A phenylalanine in a loop, with a histidine right after it and a tyrosine close by, gives this site its character: an aromatic patch beside helices dense with charge. The target is a DUF3081 family protein from Thaumasiovibrio, and the binder is a 94-residue minibinder. Every structure and every verdict here was computed; none was measured.

Target sequence: MKNQINVRTLLDVFETLRRHGVATEAGFELDDVVGTDTGDGYSLRLSDADVSVDLNFHNTYHFEVADEPTNINLTEQDVLAHKEAKINRFITKMLGILEKYPHVSP
Starting design: QLARNREGFELPVRLEDGVIVHLAYDPDADEDEVLFAVRVRMRGELYALALTEEELQRALGISVADLLDAAARERRRDEIAARVLRYFERRYFQ

The predicted pose of the binder on its target:
């Protein structure tokens, strides 16, 4: 589920959360997005209530969507569309954070 | 593509005061031209950039050819890490 966002944008979101967010036990939180690192590891994660994205040290990323209850009246296409909608809302939220908060862009 | 047949590498360097620099090259990364991942753990936090060859060479002042050559990279590992750290300090704290 790699989509229409690039790894540099995701890293900018993470930096924005660190700079403007509130420290939590899990990391940093800003506008319902949580950023996490392992302390001395190289992986980082961005998440909201429905979706997370893991960025590894190879400049790749992977979205995960929380499982929904099974609905026997939904097709596989309908299930995928719902997951894509959740991912798109998460991406929009992250882009909104970049527009709302000042961040360094050389 | 021929660039995708290059061998990747990781260069982890631990510096003083708990600072860790990690430079990685992945010729198979999903983003065209953005093949270098640079991570610095410093001041209790993780800082991360994704860079092209040209950007990395400009940031470090070291030719990418030397970074891609395993022997040259190992000979200069502490210098590379120090240049990465200096670049991150300028970018995030100055």
């Amino acid at each position: 589920m790699k989509n229409q966002i690039n790894v540099r944008t995701l890293l900018d979101v993470f930096e924005t959360l660190r700079r403007h967010g509130v420290a939590t036990e899990a990391g940093f939180e800003l506008d319902d997005v949580v950023g996490t690192d392992t302390g001395d590891g190289y992986s980082l994660r961005l998440s909201d209530a429905d979706v997370s994205v893991d960025l590894n040290f190879h400049n790749t990323y992977h979205f995960e969507v929380a499982d929904e209850p099974t609905n026997i009246n939904l097709t596989e296409q309908d299930v995928l569309a719902h997951k894509e909608a959740k991912i798109n809302r998460f991406i929009t939220k992250m882009l909104g954070i970049l527009e709302k908060y000042p961040h360094v862009s050389p | 593509q021929l660039a995708r047949n290059r061998e990747g590498f990781e260069l982890p360097v631990r510096l003083e005061d708990g600072v860790i620099v990690h430079l990685a090259y992945d010729p198979d990364a999903d983003e065209d031209e953005v093949l270098f991942a640079v991570r610095v753990r410093m001041r209790g936090e993780l800082y991360a950039l994704a860079l092209t060859e040209e950007e990395l060479q400009r940031a470090l002042g070291i030719s990418v050819a030397d970074l891609l050559d395993a022997a040259a990279r190992e000979r200069r590992r502490d210098e590379i890490a120090a240049r990465v750290l200096r670049y991150f300090e300028r970018r995030y704290f100055q």

That phenylalanine is the target's Phe57, flanked by His58 and near Tyr42. Beyond them, the target's helices present Arg8, Arg18 and Arg19 alongside the acids Asp12 and Glu15, and its chain ends at Pro106. The starting binder met the patch with Glu10, Ile20, His22 and Ala37, and the helices mainly with Glu45, Tyr47 and Glu55. Each candidate below was built on the template, the best design so far, and replaced it only if predicted to bind better.

The first candidate carried E10Q, E31G, R39Y and E45K. Glu10 lay against target Phe57, Glu31 against Asn6, Arg39 hydrogen-bonded to the backbone of Tyr42 and Asn56, and Glu45 formed a salt bridge with Arg18. The candidate was less likely to bind, by the model. Gln10 reached His58 and Tyr39 lay against Asn56 and Phe57, but Gly31 touched nothing steadily and Lys45 lost the salt bridge. Placing a positive charge near Arg18 may have hurt, though the four mutations cannot be separated.

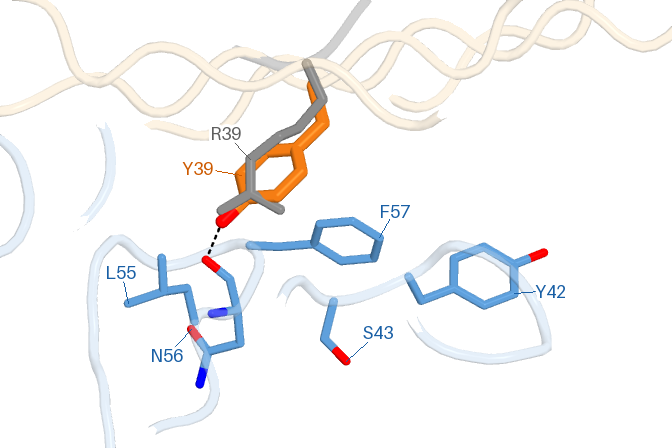
R39Y beside target residues Tyr42, Asn56 and Phe57, with the old side chain in gray, the new one in orange and the target in blue. Dashes in these pictures mark polar contacts in a single prediction; the description keeps to bonds found in a majority of the models.

Next came I20F, on a binder strand, where Ile20 rested against target Tyr42. The mutation was predicted to be harmless, and the template stayed. Phe20 kept the same neighbor, so one greasy side chain probably stood in for another.

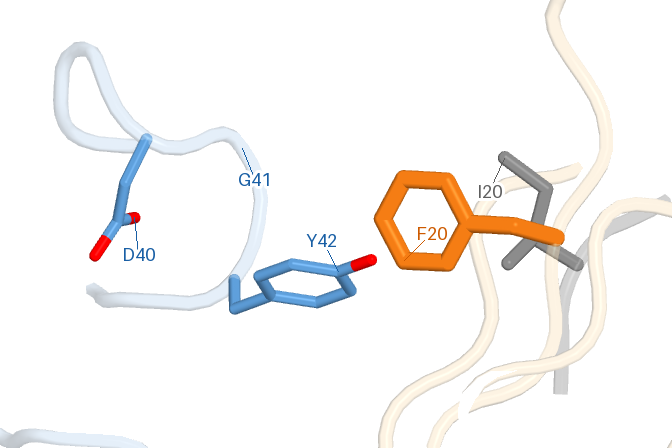
I20F beside target residues Asp40, Gly41 and Tyr42.

Another candidate combined E31K, Y47F, T52I and R91V. Glu31 lay near target Asn6, Tyr47 covered Arg18, Thr52 just reached Arg8, and Arg91, on the last helix, sat against Pro106. Together the mutations were predicted to be very harmful. The model gave no reliable placement, so there are no new contacts to interpret and no single change to blame.

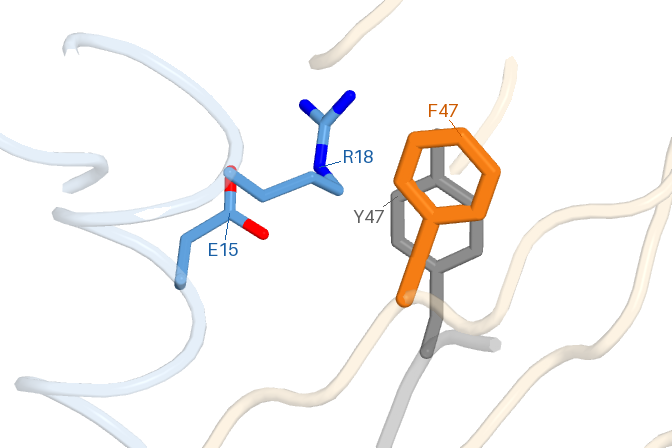
Y47F beside target residues Glu15 and Arg18.

L49R changed a strand residue, Leu49, that only grazed target Leu11. This candidate was a better predicted binder and became the template. Arg49 formed salt bridges with Asp12 and Glu15, Arg91 gained one with Glu15, and Glu55 now also lay against Pro106. A positive charge facing two acids is the likely reason.

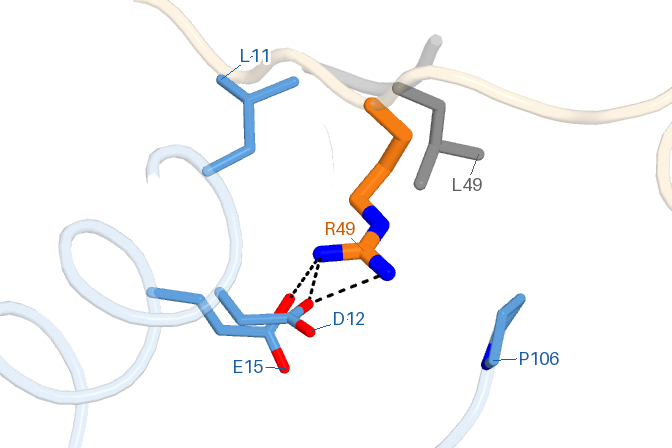
L49R beside target residues Leu11, Asp12, Glu15 and Pro106.

On that new template, D26A, R39W, Y47A and Y87Q were tried together. Asp26 touched target His58, Arg39 bonded to the backbone of Tyr42 and lay on Phe57, Tyr47 covered Arg18, and Tyr87 bonded to the backbone of Pro106. The set was expected to leave affinity about unchanged. Trp39 spread over Tyr42, Asn56 and Phe57, while Ala47 and Gln87 gave up most or all of their contact. Gains and losses may have balanced, but the contacts do not prove it.

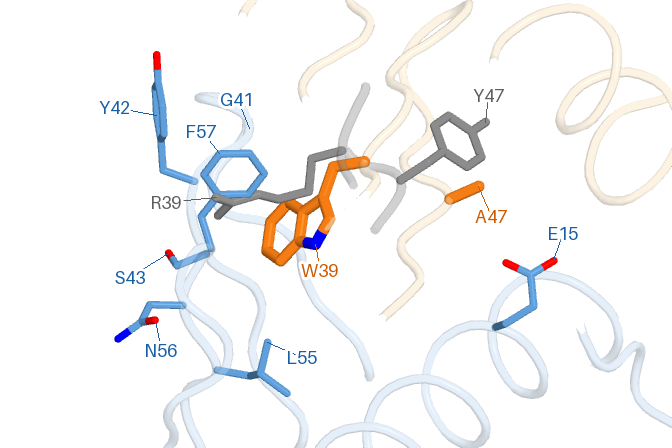
R39W and Y47A beside target residues Glu15, Tyr42, Asn56 and Phe57.

E55D shortened an acid on the binder's first helix. Glu55 made a salt bridge with target Arg8 and lay against Pro106. The mutation was expected to reduce affinity. Asp55 kept Pro106 but lost Arg8, and Arg49 lost its salt bridges with Asp12 and Glu15. The shorter side chain probably could not reach Arg8.

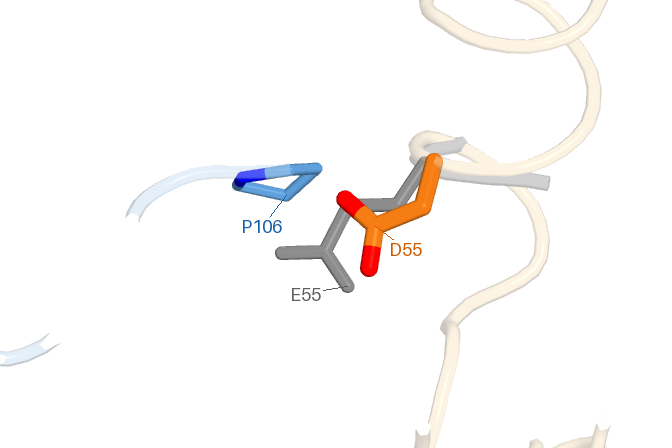
E55D beside target residue Pro106, with the old binder laid onto the new pose.

D26G, R41K, E55Y and R91H came as a group. Asp26 touched target His58, Arg41 paired with Asp37, Glu55 with Arg8, and Arg91 with Glu15, while also bonding to the backbone of Val104 and Ser105. This was a far poorer predicted binder. Lys41 kept its salt bridge, but Tyr55 and His91 held nothing steadily, and the whole pose moved. Losing charged partners at 55 and 91 may have contributed; the group does not show which mattered more.

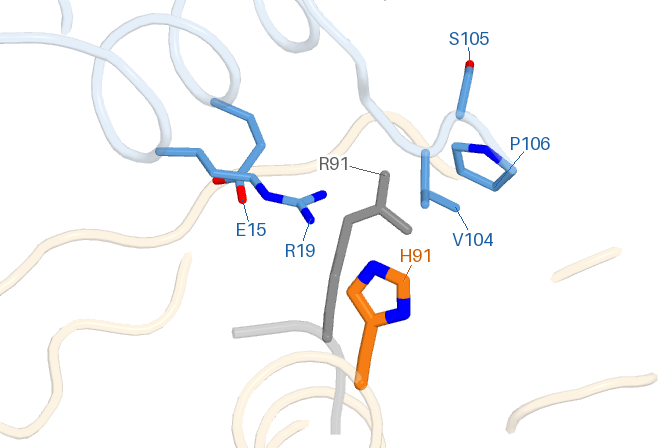
R91H beside target residues Glu15, Arg19, Val104, Ser105 and Pro106.

E31P altered a loop position where, in this template, Glu31 had no steady contact with the target. The model called the mutation harmless. Pro31 had no steady contact either, which fits a position that contributes little directly.

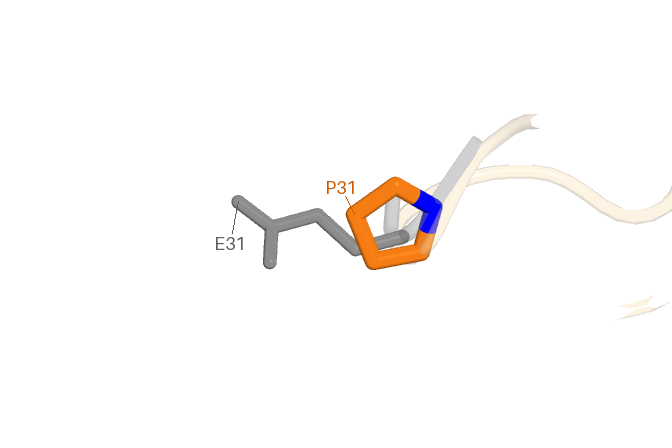
E31P, with no target residue close enough to be drawn.

E10V, A29E, D30L and L51E were then combined. Glu10 lay against target Phe57 and bonded to His58, Ala29 and Leu51 made only slight contact, and Asp30 made none. The candidate was less likely to bind, by the model. Val10 kept Phe57 but not the bond to His58, and Glu29 reached Thr60. Arg49 also lost its salt bridges with Asp12 and Glu15, a plausible cost that cannot be traced to one mutation.

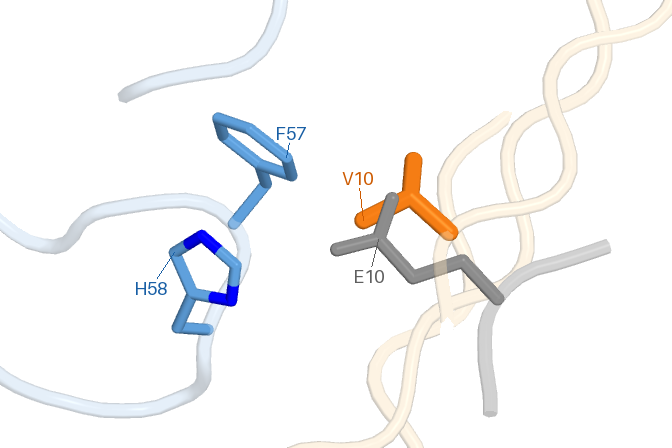
E10V beside target residues Phe57 and His58.

A37L, A48L, L51I and E55L put larger or different greasy side chains along the interface. Ala37, Ala48 and Leu51 each touched the target only lightly, at Phe57, Leu11 and Pro106 among others, while Glu55 held Arg8. The combination was predicted to be very harmful. No dependable pose emerged, so the cause stays open.

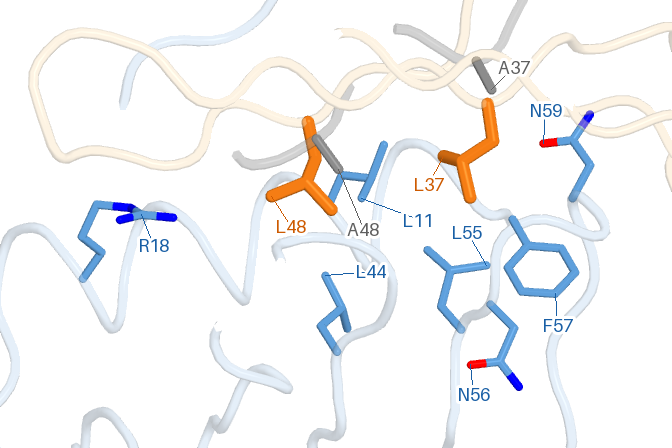
A37L and A48L beside target residues Leu11, Leu44, Phe57 and Asn59.

F36Y added a hydroxyl on a strand where Phe36 hydrogen-bonded to target Asn59 through its own backbone. Predicted affinity hardly moved, and the template held. Tyr36 only brushed Asn59, so losing that one bond appeared tolerable.

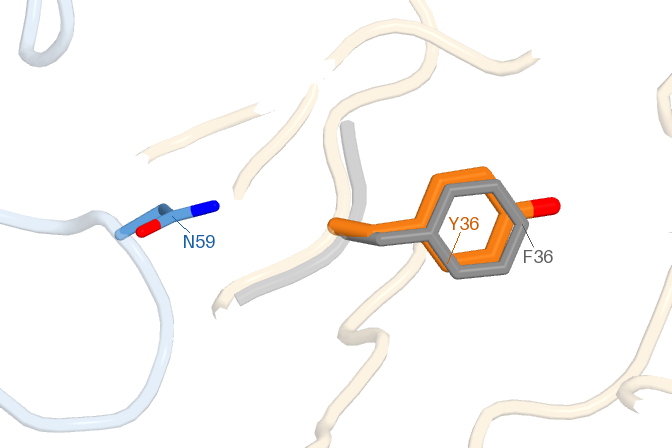
F36Y beside target residue Asn59.

Y47P replaced a strand tyrosine that lay over target Arg18. It was predicted to be severely harmful. Pro47 grazed Glu15 instead, and Arg41 lost its salt bridge with Asp37. Because alanine here had been tolerated within a group, the lost contact with Arg18 may not be the whole story; proline, which fits poorly in strands, probably disturbed the binder itself.

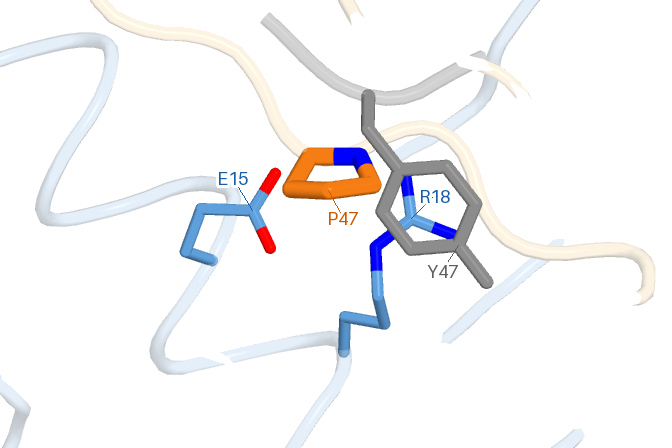
Y47P beside target residues Glu15 and Arg18.

E10D shortened the loop acid that lay against target Phe57 and bonded to His58. By the model, binding was about as likely as before. Asp10 made only faint contact with Phe57 and none with His58, which suggests that neither contact of Glu10 was essential.

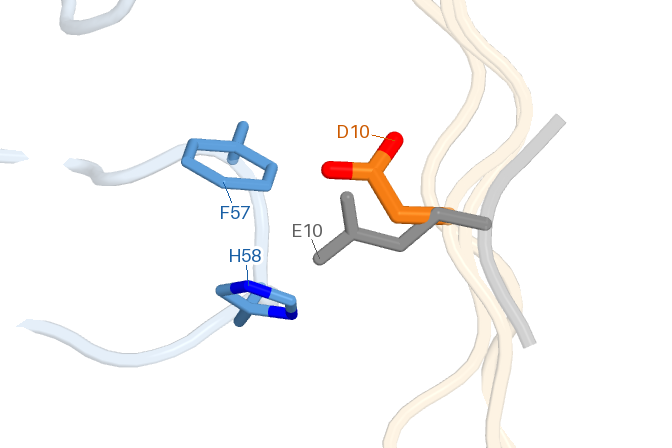
E10D beside target residues Phe57 and His58.

R39L, R41H, R91H and Y92W changed three arginines and a tyrosine. Arg39 held the backbone of target Tyr42, Arg41 paired with Asp37, Arg91 with Glu15, and Tyr92 bonded to Glu15 while lying against Arg18 and Arg19. The candidate was a much poorer predicted binder. With no trustworthy pose, the damage cannot be assigned.

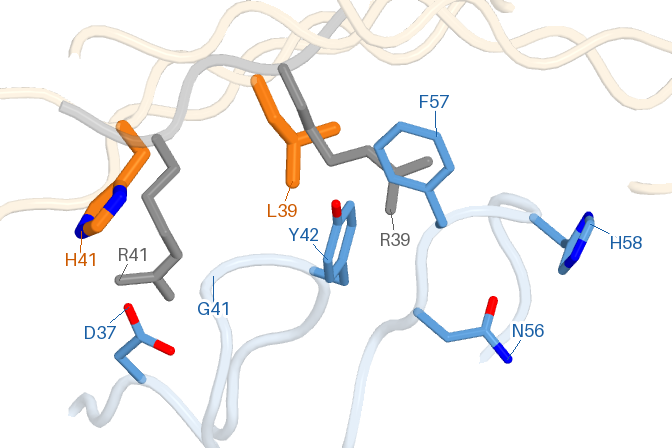
R39L and R41H beside target residues Asp37, Tyr42, Asn56 and Phe57.

R49E reversed the charge at the position that paired with target Asp12 and Glu15. The model expected it to reduce affinity sharply. Glu49 only skimmed Leu11 and Pro106, and Arg91 lost its salt bridge with Glu15. An acid facing two acids is the likely reason.

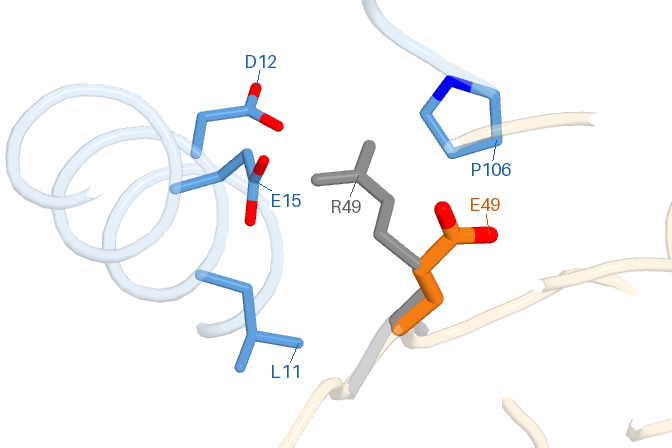
R49E beside target residues Leu11, Asp12, Glu15 and Pro106.

L35F, F36I, L46Q and R49H were tested as a set. Leu35 lay against target Arg8, Phe36 and Leu46 made backbone hydrogen bonds to Asn59 and Arg18, with Leu46 also covering Tyr42, and Arg49 held Asp12 and Glu15. Far weaker binding was predicted. Phe35 stayed on Arg8 and Gln46 bonded to Asp37, but His49 lost both salt bridges. That loss may explain much of the drop, though the set leaves it unproven.

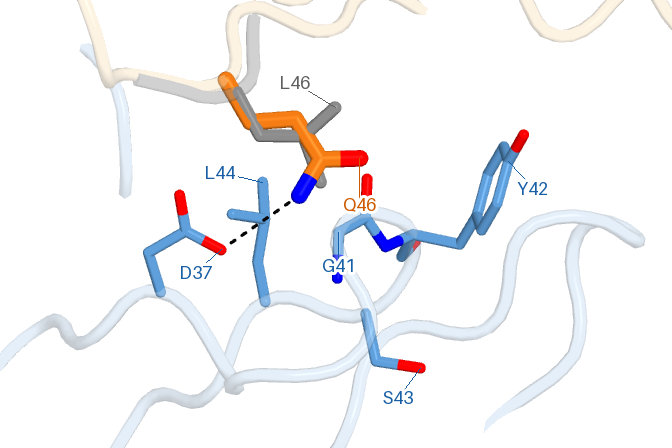
L46Q beside target residues Asp37, Tyr42, Ser43 and Leu44.

R91Y swapped the helix arginine that paired with target Glu15 and bonded to the backbone of Val104 and Ser105. It was a poorer predicted binder. Tyr91 lay against Ser105 alone, and Arg49 lost its own salt bridges. Tyrosine has no positive charge to offer Glu15, the probable reason.

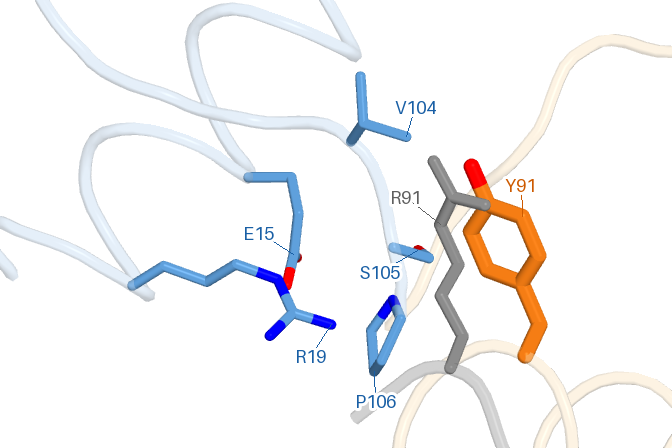
R91Y beside target residues Glu15, Arg19, Val104 and Ser105.

E10P, P12L, I20R and T52D were introduced together. Glu10 touched target Phe57 and His58, Pro12 and Ile20 had no steady contact in this template, and Thr52 just reached Arg8. The candidate was more likely to bind, by the model, and became the template. Pro10 stayed on Phe57 and His58, Leu12 covered Tyr42 and Phe57, Arg20 lay against Tyr42, and Asp52 formed a salt bridge with Arg8. More cover on the aromatics and a new charge pair probably helped, but no mutation was tested alone.

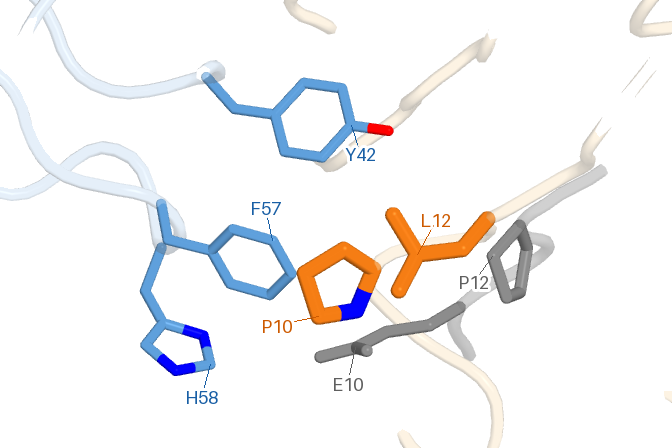
E10P and P12L beside target residues Tyr42, Phe57 and His58.

That template is the overall best, predicted to bind far better than the starting design. It differs by L49R, E10P, P12L, I20R and T52D.

Best design: QLARNREGFPLLVRLEDGVRVHLAYDPDADEDEVLFAVRVRMRGELYARALDEEELQRALGISVADLLDAAARERRRDEIAARVLRYFERRYFQ

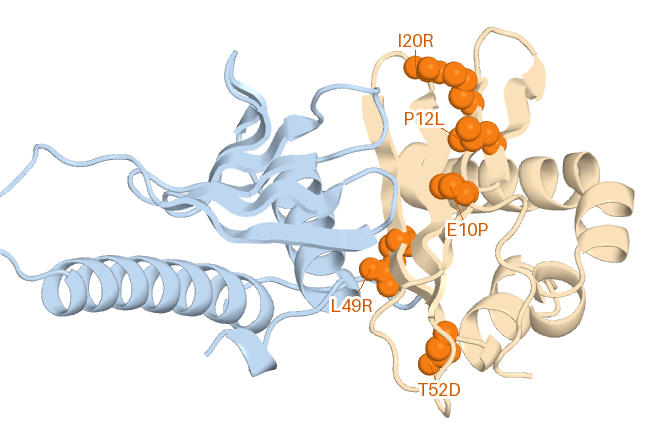
The whole complex, with the target in pale blue, the binder in pale orange and the side chains that differ from the start as orange spheres.

The predictions favor a binder that answers the target's charges precisely. Position 49 wants a long, positive side chain for Asp12 and Glu15: arginine improved on leucine, and glutamate was strongly unfavorable. Position 91 also favors arginine, for Glu15 and the backbone near the target's end; tyrosine was worse alone, and histidine or valine appeared only in losing groups. Position 55 wants glutamate, since even aspartate was too short to keep Arg8. Aspartate at 52 may add a second partner for Arg8, but that rests on a grouped result.

Around Tyr42 and Phe57, the predictions favor cover from positions 10, 12 and 20. Leucine at 12 and arginine at 20 look promising, though unproven singly. Position 10 is forgiving, as aspartate changed little and proline sat in the best design. Positions 31 and 36 each accepted the one single mutation tried there.

What to avoid is clearest at 47, where proline was strongly unfavorable, and at 49, where an acid was. Lysine at 45, near Arg18, is a reasonable suspicion rather than a lesson, as is replacing Arg39 or Arg41, because those changes were only ever tried in company.